# Fitting a nanobody to the helices of ribosomal protein uL29

The surface this nanobody covers is mostly helical, with exposed phenylalanines beside a glutamate and several arginines and lysines. It belongs to large ribosomal subunit protein uL29 from a Deltaproteobacteria bacterium.

Target: MKAREFRNMDPEQIKNEIRNLKESLFKLRFQHFTGQLDNPMKLRNTRRDLARAYTVLREKLGQKDISNKKSK

Starting nanobody: EVQLVESGGGLVQPGGSLRLSCAASGRSISDFDMAWFRQAPGQEREFVAGISWSGRTTLYADSVRGRFTNSRDNSKNTLYLQMNSLRAEDTAVYYCAAEDLDLFTVGPLDFDFDYWGQGTLVTVSS

Predicted complex (target, then binder):
């Protein structure tokens, strides 16, 4: 999933996608650890999608925080 | 900071049962994938059981499948390992481990868990 696709979502939709990716990642990591993962690109692609989703979520929340005010 | 404390180990006869607990503090375990590992003297640490952050995915080493059940109780912030039909080869120190899913790097050296407990000894002996 490209970063543009995540940027079309609101933050709550992105959080839901992150949850789904984390679930998939858990199983893929087990398959990799036990030598059962035939296609390591599945693991790499899932991790890549998760990283993109997290980056976009931070941008949306950070932009909101910046426009509102700096607080600790 | 996150801390994991295992308990429930002890001496048990073959065929017996034990329930291990892993109490977490500092953060909710709902944010972590969690697992049990074990290490017998002179052996490498080995995976026993895993459970995803949601609890929907559970994974077991072949050596314990059907005998051990991994579960989580988020209201008590605790991970459990129910061990049934125990055998002498199950003798080991059992460790609880947790991984923060904000880390996106998984190399060929898997099971890079972020937090580990101190371990609890299980001895299966007649």
């Amino acid at each position: 999933m490209k970063a543009r696709e995540f940027r079309n979502m609101d933050p709550e939709q992105i959080k839901n996608e992150i949850r789904n990716l984390k679930e998939s990642l858990f199983k893929l990591r087990f398959q990799h650890f036990t030598g059962q993962l035939d296609n390591p690109m599945k693991l790499r692609n899932t991790r890549r999608d998760l990283a993109r989703a997290y980056t976009v979520l931070r941008e949306k929340l950070g932009q909101k925080d910046i426009s509102n005010k700096k607080s600790k | 900071e996150v801390q994991l404390v295992e308990s429930g180990g002890g001496l048990v006869q073959p065929g017996g049962s034990l329930r291990l607990s892993c109490a977490a503090s500092g953060r909710s375990i709902s944010d972590f994938d969690m697992a049990w590992f074990r290490q017998a003297p002179g052996q490498e640490r080995e995976f026993v059981a895993g459970i995803s952050w949601s609890g929907r995915t559970t994974l077991y080493a072949d050596s314990v499948r059907g005998r051990f059940t991994n579960s989580r109780d988020n209201s008590k912030n605790t991970l459990y390992l129910q061990m049934n039909s125990l055998r002498a080869e199950d003798t080991a120190v059992y460790y609880c481990a947790a991984e923060d899913l904000d880390l996106f790097t998984v190399g060929p050296l898997d099971f890079d868990f972020d937090y580990w407990g101190q371990g609890t000894l299980v001895t299966v002996s007649s």

Numbering is sequential along each chain, with no antibody scheme. Target residues are labelled as such; all others are the binder's. Every structure and outcome here is computed, and nothing is measured in a lab.

Of the binding loops, CDR1 initially touches target Phe26, CDR2 surrounds target Glu23, and CDR3 reaches from target Phe33 to Tyr54. Each trial modifies the reference, the best design so far, and its replacements are kept only if it comes out ahead.

## CDR2 and the target's glutamate

Trial 1: What does p.Arg56Ile do?

Prediction: Expected binding is about the same. Arg56 forms a salt bridge with target Glu23, which isoleucine only grazes, so that charge pair appears dispensable.

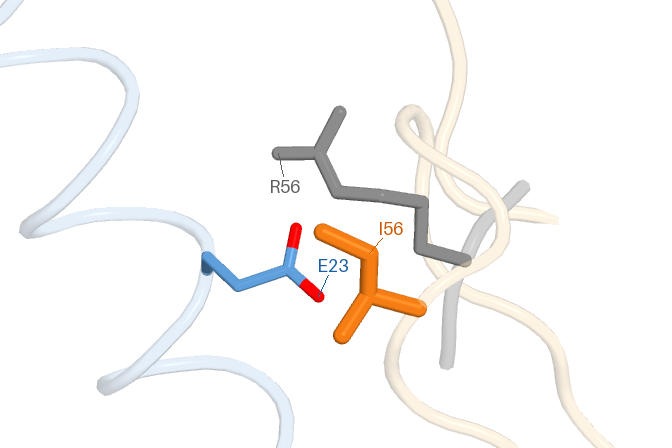
p.Arg56Ile beside target Glu23, with the old side chain gray, the new one orange and target residues blue. Only one of the repeated predictions is pictured each time, with dashes for its possible hydrogen bonds; only those that persist from model to model count as bonds in the text.

Trial 2: How do p.Ser52Asp and p.Leu59Phe fare together?

Prediction: The pair comes out far behind. Ser52 normally hydrogen-bonds to target Glu23, and Leu59 rests on target Phe26 and Phe30, but the variant cannot be placed reliably. Repulsion between aspartate and glutamate is plausible, though neither replacement is tested alone.

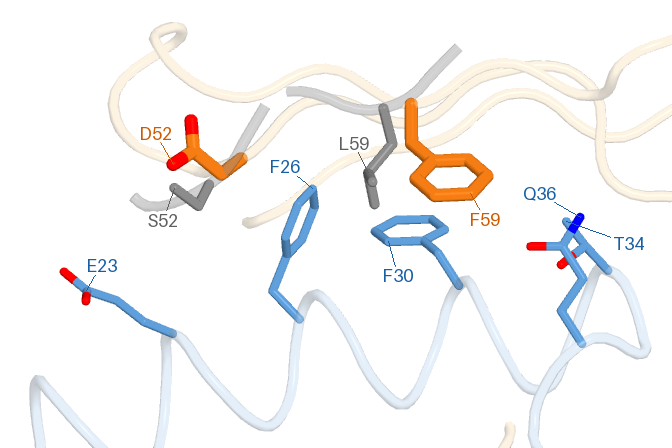
p.Ser52Asp and p.Leu59Phe with target Glu23, Phe26 and Phe30.

Trial 3: What if p.Gly50Lys accompanies p.Arg56Ile?

Prediction: Computed affinity is far lower, and no dependable binding geometry emerges. Since p.Arg56Ile alone is neutral, suspicion falls on the lysine. Gly50 lies just within reach of target Phe26, where a long, charged side chain may not fit.

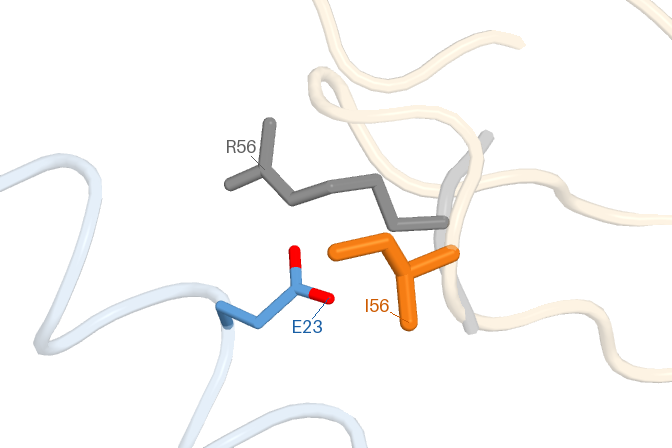
The p.Arg56Ile half of the pair, with target Glu23.

## CDR3 and its neighbors along the helices

Trial 4: What happens with p.Leu101Val and p.Phe111Trp?

Prediction: The design is about level with the reference. Val101 keeps the contact with target Lys22 and adds target Arg19. Trp111 extends its reach from target Phe33 to target Phe26, Arg29 and Phe30. Broader contact brings no evident gain here.

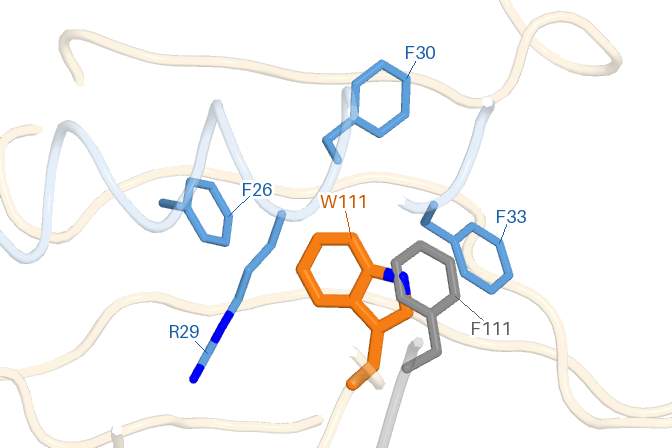
p.Phe111Trp among target Phe26, Arg29, Phe30 and Phe33.

Trial 5: And p.Ile29Leu with p.Asp110Arg?

Prediction: This pair comes out ahead and becomes the reference. Position 29 has no lasting target contact before or after. Arg110 stays against target Phe33 and adds a backbone hydrogen bond to target Arg29, while the Thr105 and Val106 backbones bond to target Lys22. CDR3 may be better seated, but the credit cannot be divided between the replacements.

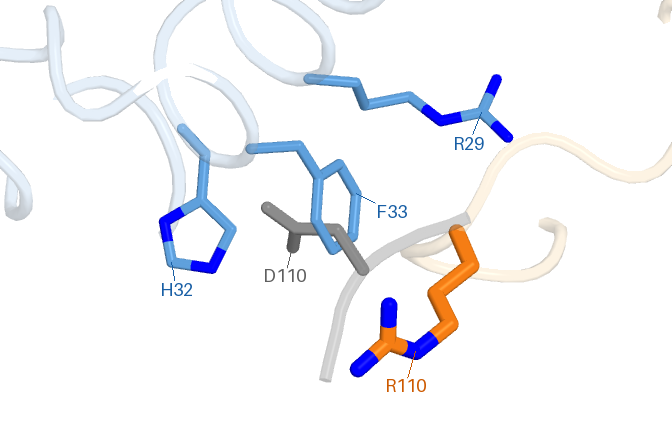
p.Asp110Arg with target Arg29, His32 and Phe33.

Trial 6: What does p.Leu109Phe change?

Prediction: It is expected to impair binding severely. Leu109 nestles against target Phe33, Leu43 and Arg47, its backbone bonding to target Arg29. Phenylalanine meets target Arg44 instead, and the nanobody shifts, suggesting that the rigid ring fits this space poorly.

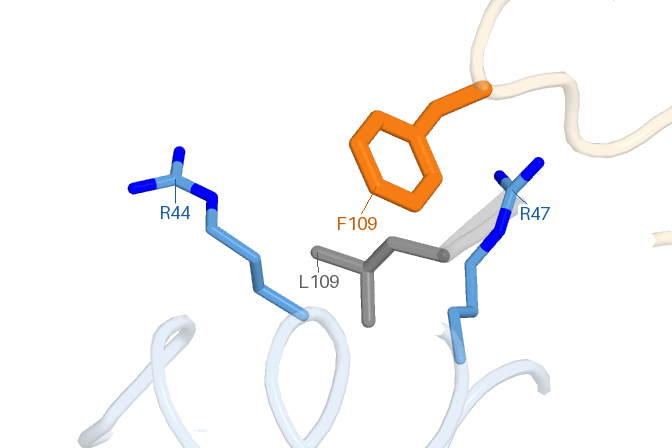
p.Leu109Phe near target Arg44 and Arg47, with the old binder overlaid on the new pose.

Trial 7: How does p.Phe111Asn compare?

Prediction: It falls far behind. In the current reference, Phe111 lies against target Phe26, Arg29 and Phe30. Asparagine only brushes target Phe33, and the binder repositions. A small polar amide probably cannot replace a ring on this aromatic patch.

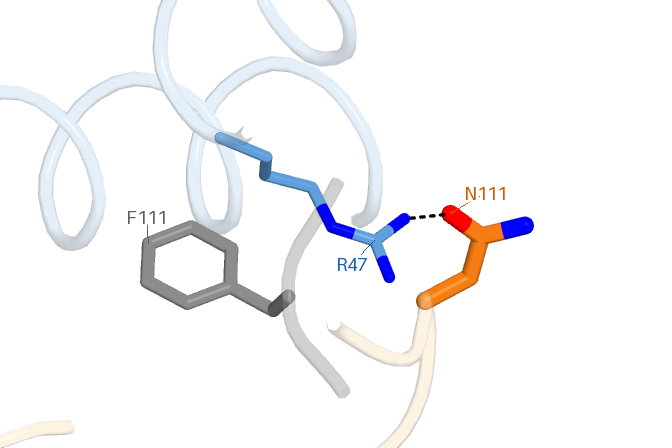
p.Phe111Asn with target Arg47, the old binder superimposed on the new pose.

Trial 8: What comes of p.Leu101Asp?

Prediction: Modelled affinity is much lower. Leu101 touches target Lys22 and bonds to it through the backbone. Aspartate gains a salt bridge to that lysine, but Thr105 and Val106 lose their backbone bonds to it. The new charge pair may disturb more than it supplies.

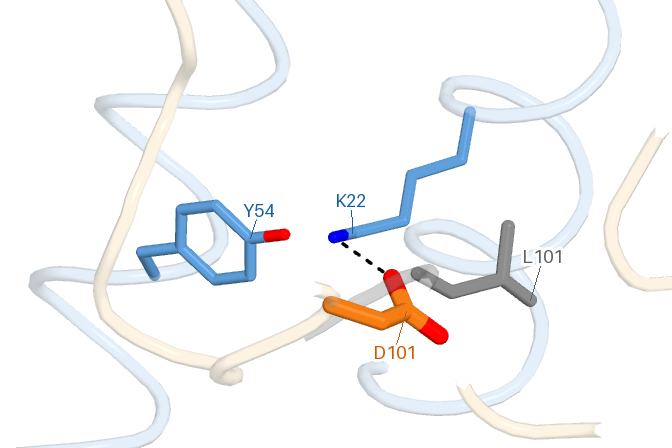
p.Leu101Asp with target Lys22 and Tyr54.

Trial 9: What about p.Ser54Leu plus p.Leu103Met?

Prediction: Together they come out far behind. Position 54 trades its hydrogen bond to target Glu23 for contact with target Arg19, and Trp53 loses its bonds to both. Position 103 moves from target Ile18 and Arg19 to target Tyr54. The broken hydrogen bonds are a plausible cause, although either replacement could contribute.

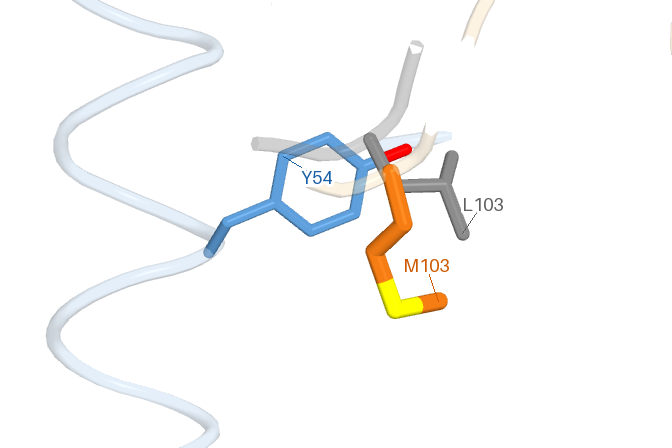
p.Leu103Met near target Tyr54, with the old binder overlaid on the new pose.

## Around target Phe26 and Glu23

Trial 10: What is the effect of p.Asp33His?

Prediction: It is expected to improve binding and joins the reference. Like aspartate, histidine touches target Phe26, but it also hydrogen-bonds to the backbone of target Lys22. Phe113 now reaches target Phe26 too. A polar ring plausibly suits this aromatic neighbor better than a carboxylate does.

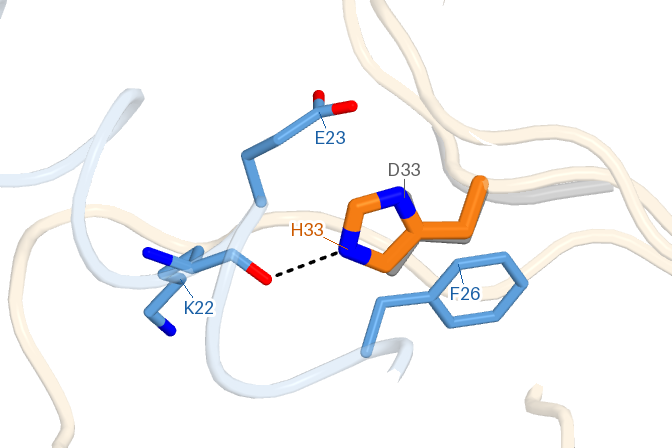
p.Asp33His with target Lys22, Glu23 and Phe26.

Trial 11: How does p.Gly50Asp fare?

Prediction: Computed affinity drops sharply. Aspartate presses against target Phe26, which glycine only skims. Together with the lysine result, this suggests that the position has little tolerance for bulk or for buried charge of either sign.

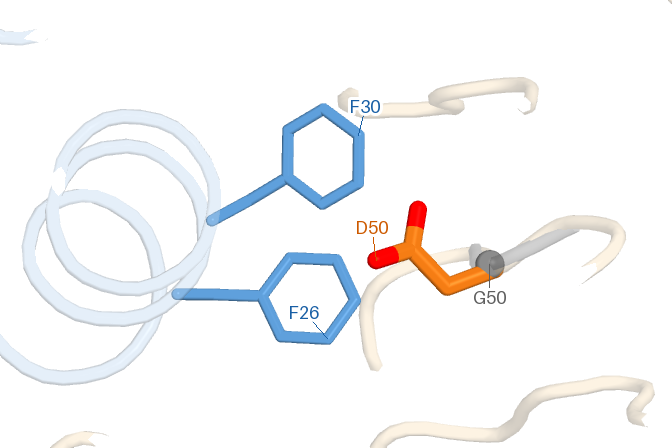
p.Gly50Asp beside target Phe26 and Phe30.

Trial 12: What follows from p.Phe113Leu?

Prediction: The variant comes out behind. Phe113 rests against target Phe26, whereas leucine has no persistent target contact. The ring's longer reach seems useful.

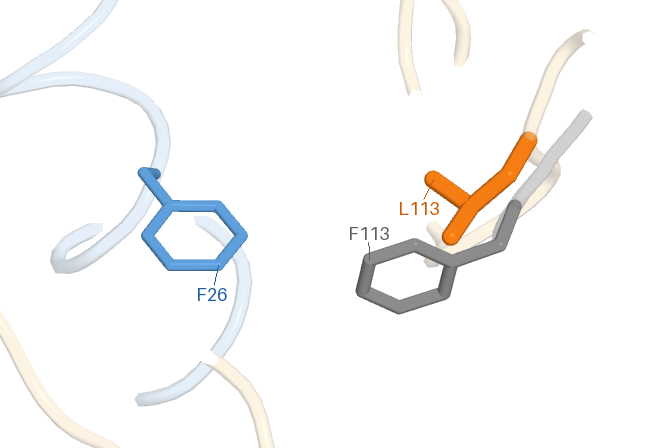
p.Phe113Leu with target Phe26.

Trial 13: What do p.Ser54Gly and p.Arg56Asn do together?

Prediction: They are expected to impair binding greatly. Glycine removes the hydroxyl through which Ser54 bonds to target Glu23, while position 56 hardly meets that glutamate before or after. This points toward Ser54, though it is never replaced alone.

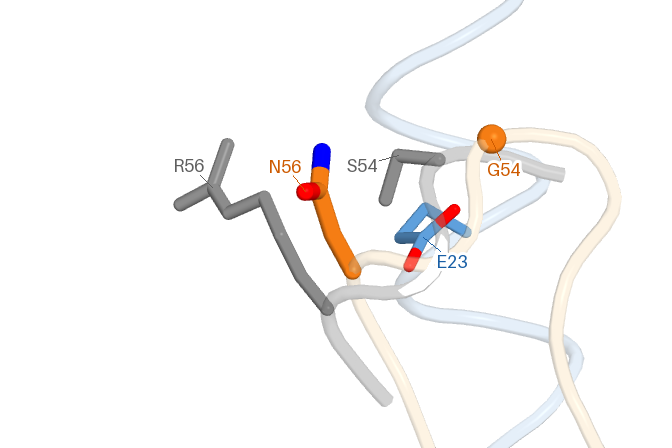
p.Ser54Gly and p.Arg56Asn with target Glu23.

## CDR3, CDR1 and the basic rim

Trial 14: Where does p.Val106Asp land?

Prediction: Modelled affinity is essentially unchanged. Valine contacts target Arg47, Leu50 and Ala51, while aspartate only grazes the arginine. The contacts do not explain why this loss is tolerated.

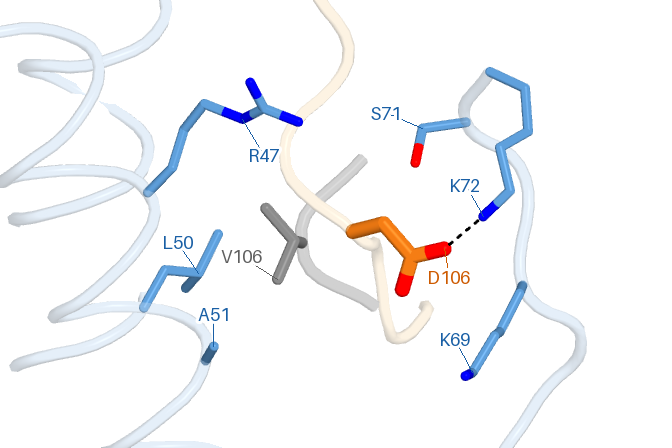
p.Val106Asp with target Arg47, Leu50, Ala51 and nearby tail residues.

Trial 15: What does p.Phe104Tyr do?

Prediction: It comes out ahead and is carried forward. Phe104 lies against target Tyr54, Leu57 and Leu61. Tyr104 instead meets Lys70, Ser71 and Lys72 in the target's tail, and its backbone bonds to target Lys22. The hydroxyl may suit these more polar surroundings. Ser30 and Asp31 also engage target Arg19, but they do so in trials 11, 12 and 14 as well, so that alone cannot explain the gain.

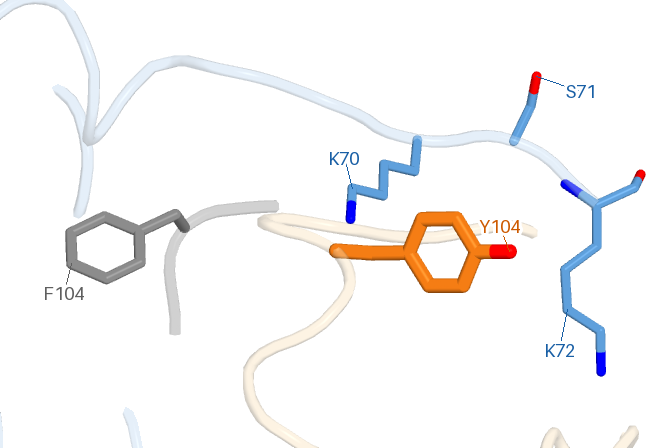
p.Phe104Tyr with target Lys70, Ser71 and Lys72, the old binder overlaid on the new pose.

Trial 16: And p.Asp102Tyr?

Prediction: Computed affinity is lower. Aspartate scarcely reaches target Arg19, whereas tyrosine hydrogen-bonds to it and also contacts target Lys15 and Ile18. Ser30 and Asp31 lose their hold on that arginine, so the new ring may simply displace other interactions.

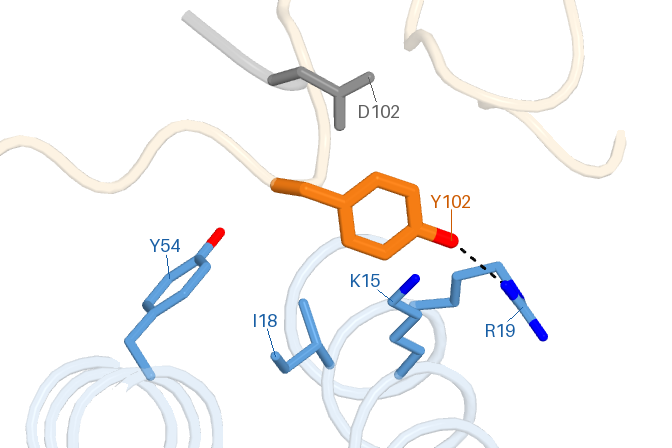
p.Asp102Tyr with target Lys15, Ile18 and Arg19.

Trial 17: What happens with p.Leu103Ala?

Prediction: The design roughly ties with the reference. Alanine gives up leucine's contact with target Lys70, and Tyr104 loses it too, suggesting that this contact contributes little.

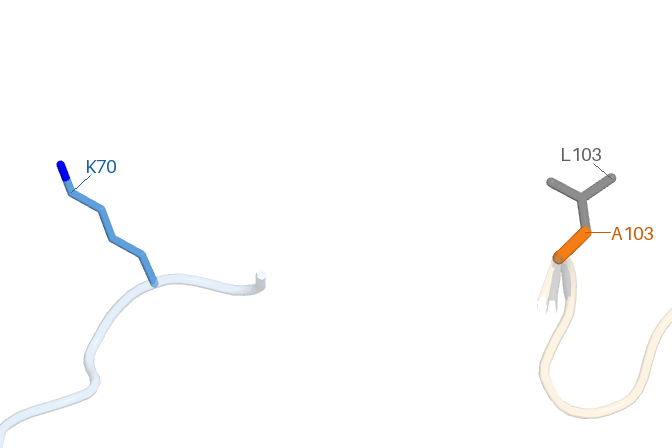
p.Leu103Ala with target Lys70.

Trial 18: How does p.Ser30Tyr compare?

Prediction: Expected binding holds steady. Both residues hydrogen-bond to target Arg19 through their backbone, which probably makes the side chain unimportant.

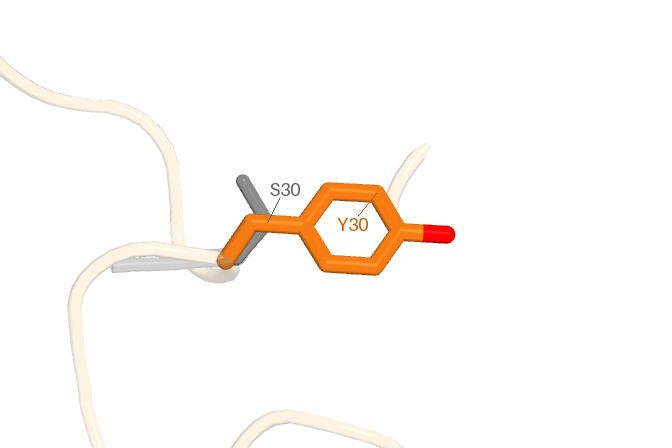
p.Ser30Tyr, with no target residue near enough to draw.

## The whole interface

The best design carries p.Ile29Leu, p.Asp33His, p.Phe104Tyr and p.Asp110Arg. It comes out far ahead of the start in the prediction, with a confidently modelled interface.

Final nanobody: EVQLVESGGGLVQPGGSLRLSCAASGRSLSDFHMAWFRQAPGQEREFVAGISWSGRTTLYADSVRGRFTNSRDNSKNTLYLQMNSLRAEDTAVYYCAAEDLDLYTVGPLRFDFDYWGQGTLVTVSS

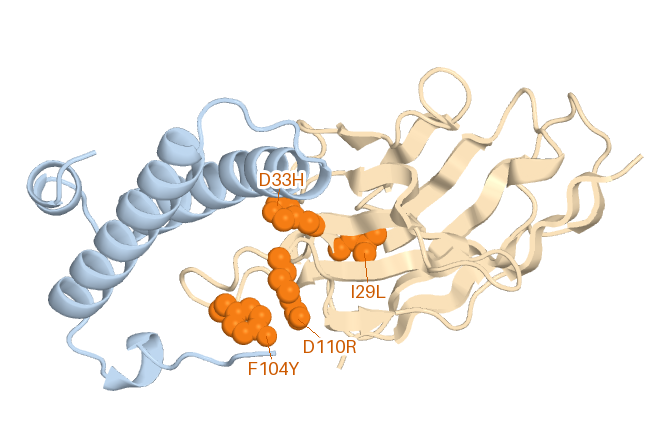
The final complex, with the target pale blue, the binder pale orange and the changed side chains as orange spheres.

On the target's aromatic patch of Phe26, Phe30 and Phe33, the predictions favor rings: histidine at binder position 33, phenylalanine at 113, and phenylalanine or possibly tryptophan at 111. Close by, they prefer leucine to phenylalanine at 109, and glycine to a charged residue at 50.

Around target Glu23, they favor keeping the neutral hydrogen-bond donors Ser52, Trp53, Ser54 and Thr57, although that evidence comes from contacts and paired replacements. In CDR3, they favor an aliphatic residue at 101, tyrosine at 104, and backbone bonds to target Lys22 and Arg29. Arg110 is supported only in combination with Leu29.

Binder positions 30, 56, 103 and 106 each tolerate at least one replacement. The changes to avoid, by these predictions, are those that strip rings from the aromatic patch, thin the hydrogen bonds to target Glu23, or add a contact at the expense of an existing network, as aspartate at 101 and tyrosine at 102 appear to do.